Scientist: How does an antibody grip a mostly helical site that mixes charges of both signs with hydrophobic side chains and small loop residues? The target is a bacterial AsnC/Lrp ligand binding domain-containing transcription regulator.

Target: MPISAYVFIECTAGTARDVAKEASQIKGVKRANSTTGPYDVIVLVEAPDINILGDFIVTKIQGLSGVLRTQTNVIVD

Starting antibody Fv: VH: QVQLVQSGAEVKKPGASVKVSCKAFGYTFTKYFMHWVRQAPGQGLEWVGWIYPGDGETRYAQKFQGRVTMTRDTSISTAYMELSRLRSDDTAVYYCARPGPNRKMHDFAYWGQGTMVTVSS VL: DIQMTQSPSSVSASVGDRVTIACQASQSIYDFVNWYQQRPGKAPQLLIYKASTLQSGVPSRFSGSGSGTDFTLTINSLQPEDFATYYCQQYLKFPFTFGGGTKLEIK

This is the structural model for those sequences.
Amino acid sequence: MPISAYVFIECTAGTARDVAKEASQIKGVKRANSTTGPYDVIVLVEAPDINILGDFIVTKIQGLSGVLRTQTNVIVD
Amino acid sequence: QVQLVQSGAEVKKPGASVKVSCKAFGYTFTKYFMHWVRQAPGQGLEWVGWIYPGDGETRYAQKFQGRVTMTRDTSISTAYMELSRLRSDDTAVYYCARPGPNRKMHDFAYWGQGTMVTVSS
Amino acid sequence: DIQMTQSPSSVSASVGDRVTIACQASQSIYDFVNWYQQRPGKAPQLLIYKASTLQSGVPSRFSGSGSGTDFTLTINSLQPEDFATYYCQQYLKFPFTFGGGTKLEIK
């Protein structure tokens, strides 16, 4: 069964739209949006397993210019 | 030490294809993006694209979309760039490059020695 | 695409001089700029990343500054090995783009 997660992203000031656009182009990302609130971008991701999620998808998100910190919350429902 | 060793110079006719290799040493090949950058004689640097060797995902500059294919063989820690339908303005040195430690995607701390590709009639 | 404009295209200087090279982006790129040195016949070498952070092994006479659209590379007390071409590069958005280069020549 594939797993889904939200990746919450804190960004350098002013970069949220660029981060969301670039994140949306990563394989495994279903949606990426800049948001109000404590996080600047929220990304919905889908992966075959937890190792693919961390090793490839989250790693690529963390590599985008403007990303300061990420928090990954796996969807359990 | 990190080292990138590229294949030798190529001479091709217009319309042909070329495949350049880049063998990685001294680090975990699957954990770092590999970029390709070219430089025409006497000109500046131009980014071609990247491959992530972990899963083989690629991203190409739009001007090369449809003509470039980047692949890798993780068993021999080697990245490849193939450019098809060559034209004379593809004559350039092609470099592979890798980001520095703790930087995953966006700088070119380590470079291959370059591969000269000459396209002439 | 984000255009990077370097100036001057060439500069003549003497050993011991201070040289400043400018780079301007077509839109704000915050501090997402790298600088490279390329000696003739060699691959480029990373000097500075994130506008101002010196790459390991690079002499302290090199420094970078700027944010937004305007960036500078400064070489204090020029040495014979510093005669090369210098490139800026933005990494905010793909495609990554480079300035046209600044050739530093011995006077």

Colleague: It needs to match that chemistry patch by patch. All structures and outcomes here are computed, and no binding has been measured. HC and LC mark the antibody's heavy and light chains, each numbered sequentially.

Scientist: The first round puts aspartate in place of HC Glu57, which contacts target Lys27, hydrogen-bonds to its backbone and salt-bridges target Lys60. What happens?

Colleague: Predicted binding is about the same, so the start remains the working design. Aspartate loses Lys27 but keeps the salt bridge and rests against Lys60, which may compensate.

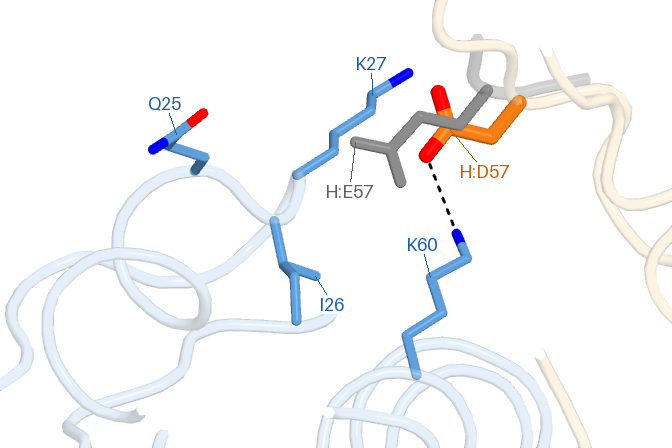
Aspartate (orange) in place of HC Glu57 (gray), with target Gln25, Ile26, Lys27 and Lys60 (blue). Throughout, dashed lines are the polar contacts of just the one model drawn; some don't hold up in repeat predictions, and the text doesn't count them.

Scientist: What about leucine in place of HC Asp55, with asparagine in place of LC Tyr91? The aspartate touches target Phe56 and pairs with Lys60; the tyrosine lies against target Ser65 and hydrogen-bonds to it through its own backbone.

Colleague: The pair is predicted to bind far worse and is dropped. No reliable binding arrangement emerges. Losing a salt bridge could contribute, but this round cannot separate the mutations.

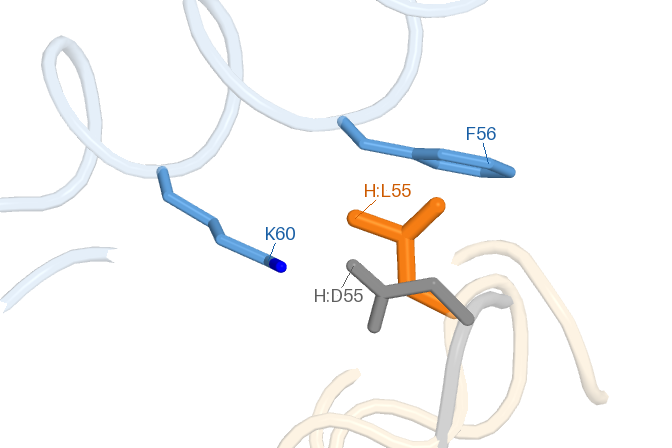
Leucine in place of HC Asp55, overlaid on the earlier pose, with target Phe56 and Lys60.

Scientist: And threonine alone in place of LC Tyr91, that partner of target Ser65?

Colleague: The calculation disfavors it, so tyrosine stays. The backbone hydrogen bond survives, but this position's packing against Ser65 disappears. HC His106 picks up contact there, apparently without compensating.

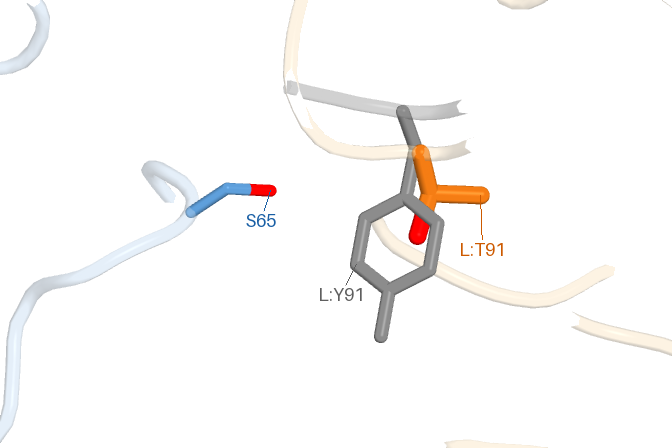
Threonine in place of LC Tyr91, with target Ser65.

Scientist: Next is leucine in place of both LC Phe32, which covers target Ser65 and Gly66, and LC Phe94, which grazes target Glu22.

Colleague: That is predicted to bind worse, and neither is kept. LC Leu32 retains both neighbors, while LC Leu94 has no lasting contact. HC Glu57 also loses target Lys27, and LC Lys93 its salt bridge to target Asp18. Either mutation could be responsible.

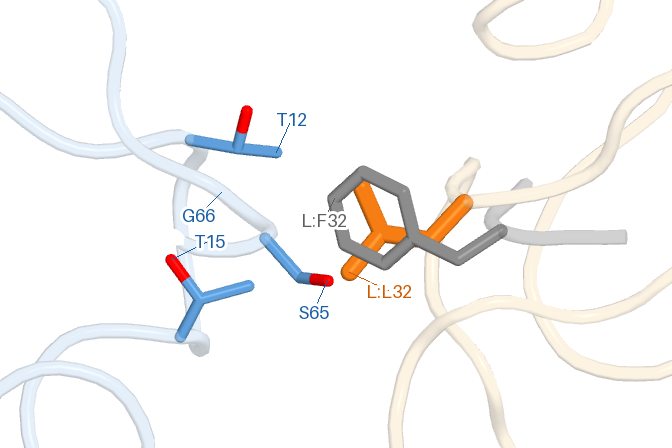
Leucine in place of LC Phe32, with target Thr12, Thr15, Ser65 and Gly66.

Scientist: What does alanine in place of LC Phe32 do at target Ser65 and Gly66?

Colleague: It is strongly disfavored by the calculation and discarded. The antibody cannot be confidently placed; a methyl group probably cannot cover that loop as a ring does.

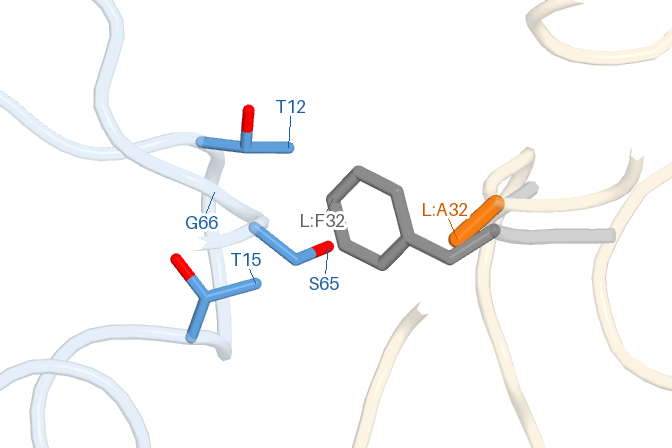
Alanine in place of LC Phe32, with target Thr12, Thr15, Ser65 and Gly66.

Scientist: And lysine in place of LC Phe32, against the same loop?

Colleague: Predicted binding is far worse, so phenylalanine remains. The complex is again uncertain, suggesting that a flexible, charged chain cannot replace a flat, nonpolar face.

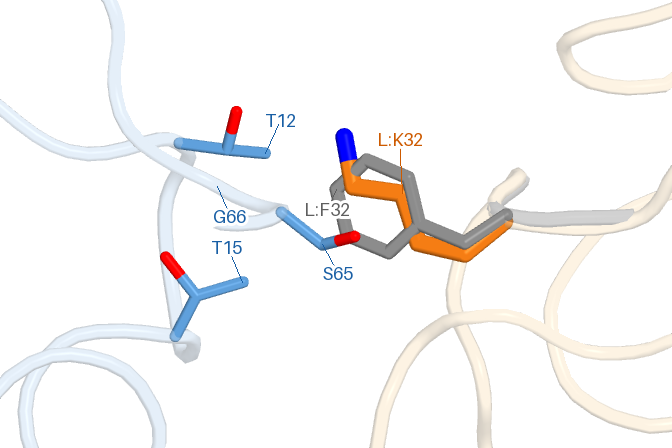
Lysine in place of LC Phe32, overlaid on the earlier pose, with target Ser65 and Gly66.

Scientist: How about phenylalanine in place of HC Tyr52, which leans on target Phe56 and Lys60?

Colleague: It is predicted to bind better and becomes the working design. The ring keeps both contacts and adds target Thr59. Shedding the hydroxyl may let it settle closer against the helix.

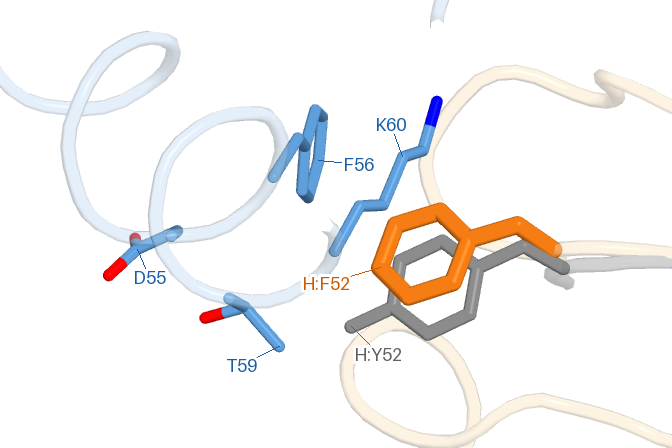
Phenylalanine in place of HC Tyr52, with target Asp55, Phe56, Thr59 and Lys60.

Scientist: This round puts proline in place of HC Arg103, which has no consistent target contact.

Colleague: The calculation strongly disfavors it, and arginine stays. Proline makes no stable contact either, but HC Met105 loses target Leu64, and LC Phe94 loses its packing against target Glu22. Proline's restricted backbone may reshape the third HC binding loop.

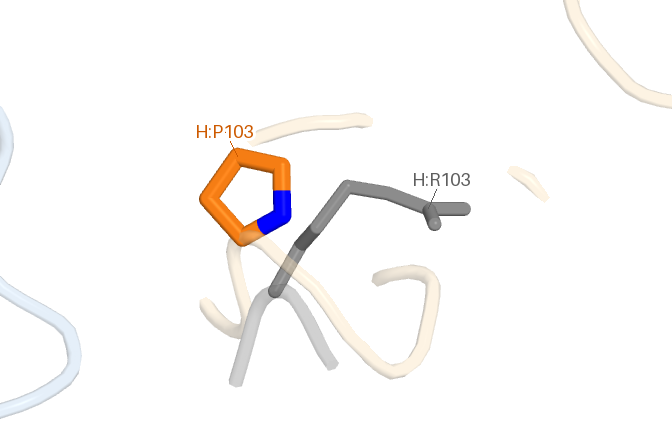
Proline in place of HC Arg103.

Scientist: What of valine in place of HC His106, which only brushes target Gly63 and Ser65?

Colleague: It is predicted to bind worse and is set aside. Valine brushes the same residues, so the contacts do not explain the result.

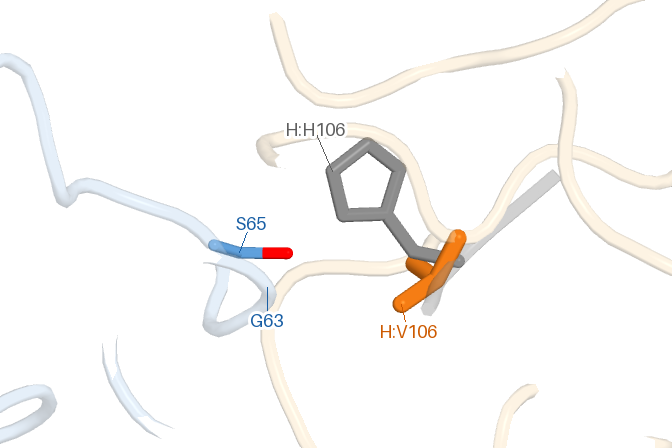
Valine in place of HC His106, with target Gly63 and Ser65.

Scientist: Suppose asparagine goes in place of HC Asp55, the partner of target Phe56 and Lys60?

Colleague: Predicted binding is far worse, so aspartate is retained. No dependable pose appears. Asparagine is similar in size but neutral, which suggests that the charge facing Lys60 matters.

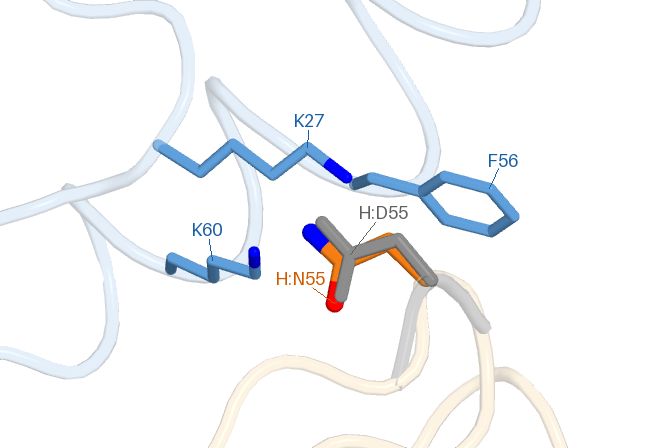
Asparagine in place of HC Asp55, overlaid on the earlier pose, with target Lys27, Phe56 and Lys60.

Scientist: And arginine in place of HC Phe33, which lies along target Lys60?

Colleague: That is heavily disfavored by the calculation and dropped. The binding arrangement is unresolved. Arginine plausibly removes a nonpolar support for the lysine while bringing like charges together.

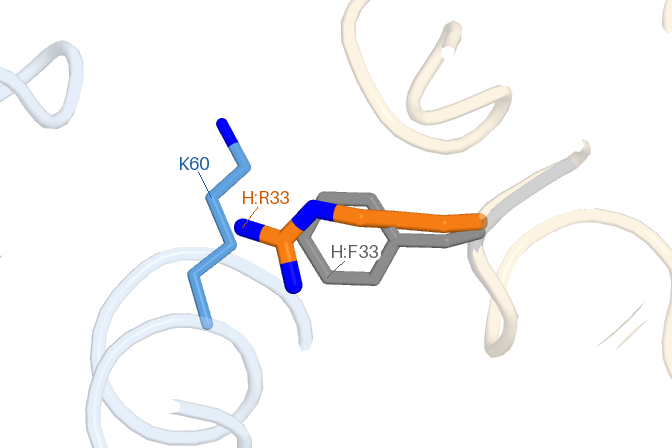
Arginine in place of HC Phe33, overlaid on the earlier pose, with target Lys60.

Scientist: What about threonine in place of LC Phe94, which now rests against target Glu22?

Colleague: The calculation favors it, and it joins the working design. Threonine hardly reaches Glu22. LC Tyr30 gains a hydrogen bond to target Asp18, while HC Arg59 and LC Lys93 lose their salt bridges. A small polar residue may suit this acidic patch, though the contacts give no clear explanation.

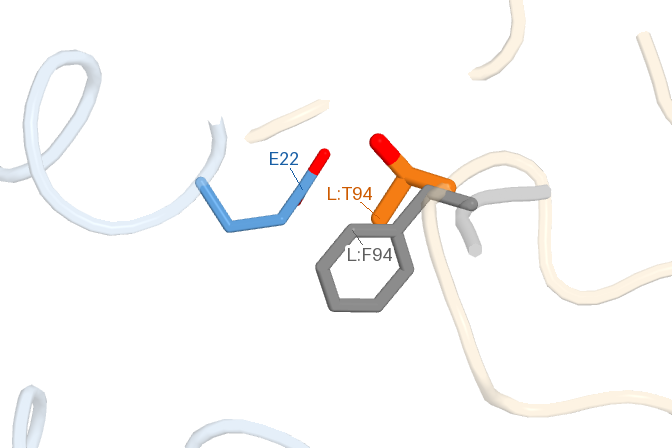
Threonine in place of LC Phe94, with target Glu22.

Scientist: Now take threonine in place of HC Phe33, beside target Lys60, plus asparagine in place of LC Tyr30. That tyrosine covers target Gly14 and Thr15 and hydrogen-bonds to Asp18 and the Gly14 backbone.

Colleague: Together they are predicted to bind worse, and neither carries forward. HC Thr33 has no persistent contact, and LC Asn30 only bonds to the backbone of target Ala13. Both salt bridges return, but the lost ring contacts may outweigh them.

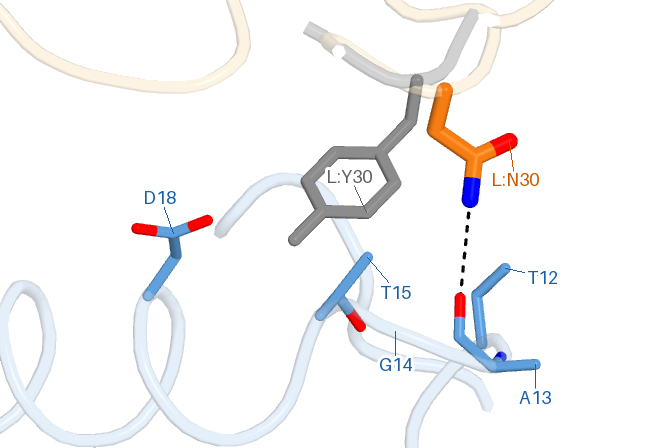
Asparagine in place of LC Tyr30, with target Ala13, Gly14, Thr15 and Asp18.

Scientist: And leucine in place of that same LC Tyr30, with aspartate in place of HC Glu57, which now contacts target Ile26, Lys27 and Lys60?

Colleague: This pair is favored by the calculation and becomes the working design. LC Leu30 merely skims target Ala13 through Thr15. HC Asp57 touches both lysines, keeping the Lys27 backbone bond and Lys60 salt bridge. HC Asp55's backbone gains a hydrogen bond to Lys27, HC Arg59 pairs again with target Glu22, and HC Lys104 meets target Gly63. The interface may settle differently, but neither mutation earns sole credit; aspartate alone changed little in the starting design.

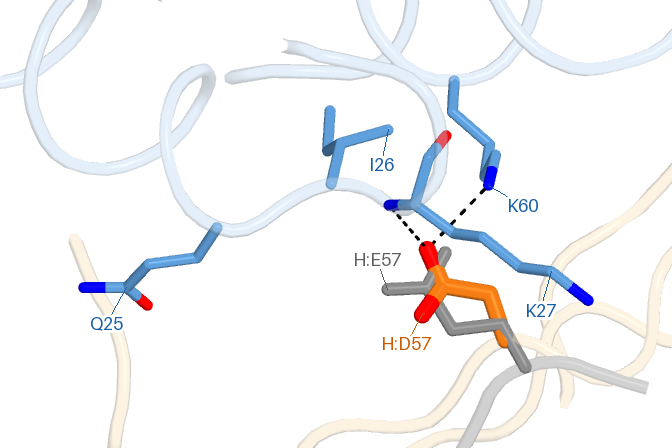
Aspartate in place of HC Glu57, with target Gln25, Ile26, Lys27 and Lys60.

Scientist: What about glycine in place of LC Asp31, which lacks a regular target contact, and serine in place of LC Thr94, now hydrogen-bonded to target Glu22?

Colleague: Predicted binding is essentially unchanged, so the working design stands. Glycine also lacks a partner, and serine keeps the hydrogen bond, probably because it too offers a hydroxyl.

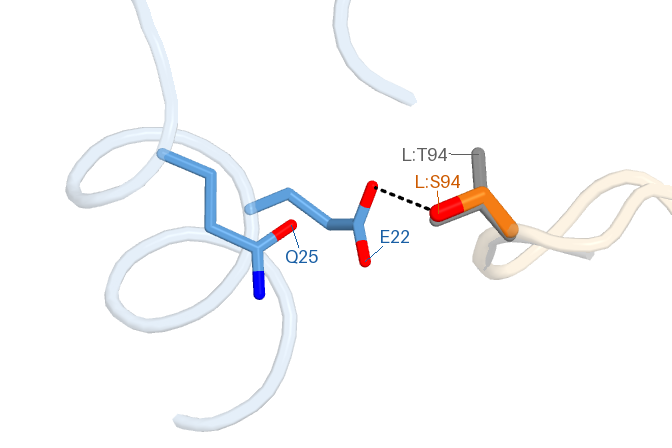
Serine in place of LC Thr94, with target Glu22 and Gln25.

Scientist: Which design comes out best overall?

Colleague: The one carrying HC Phe52, HC Asp57, LC Leu30 and LC Thr94. It is predicted to bind far better than the start, with a confidently modelled interface.

Its sequence: VH: QVQLVQSGAEVKKPGASVKVSCKAFGYTFTKYFMHWVRQAPGQGLEWVGWIFPGDGDTRYAQKFQGRVTMTRDTSISTAYMELSRLRSDDTAVYYCARPGPNRKMHDFAYWGQGTMVTVSS VL: DIQMTQSPSSVSASVGDRVTIACQASQSILDFVNWYQQRPGKAPQLLIYKASTLQSGVPSRFSGSGSGTDFTLTINSLQPEDFATYYCQQYLKTPFTFGGGTKLEIK

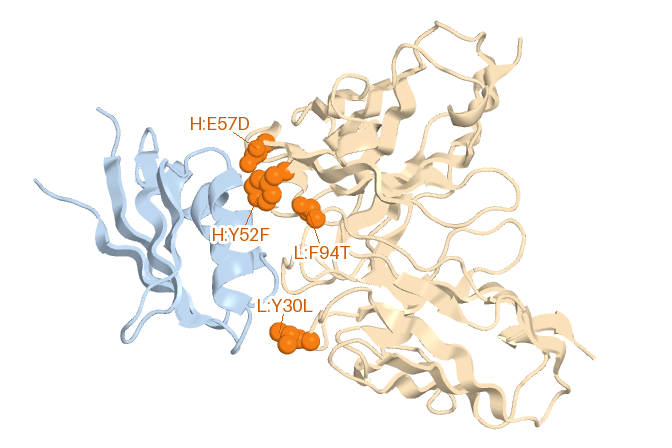
The final complex, with the target pale blue, the antibody pale orange and changed side chains as orange spheres.

Scientist: So what does this target want from a binder?

Colleague: The predictions favor surrounding target Lys60 with rings at HC 33 and 52 and carboxylates at HC 55 and 57. Near target Ser65, they favor aromatics at LC 32 and 91. Target Asp18 and Glu22 are met by positive LC Lys93 and HC Arg59, with a small hydroxyl side chain preferred at LC 94. HC Lys104 and Met105 hold target Gln62 through Leu64, though no round varies them.

The calculations argue against neutralizing HC Asp55, putting positive charge at HC 33 or LC 32, or shrinking the rings at LC 32 and 91. They also disfavor proline at HC 103 and valine at HC 106, even though those positions scarcely meet the target.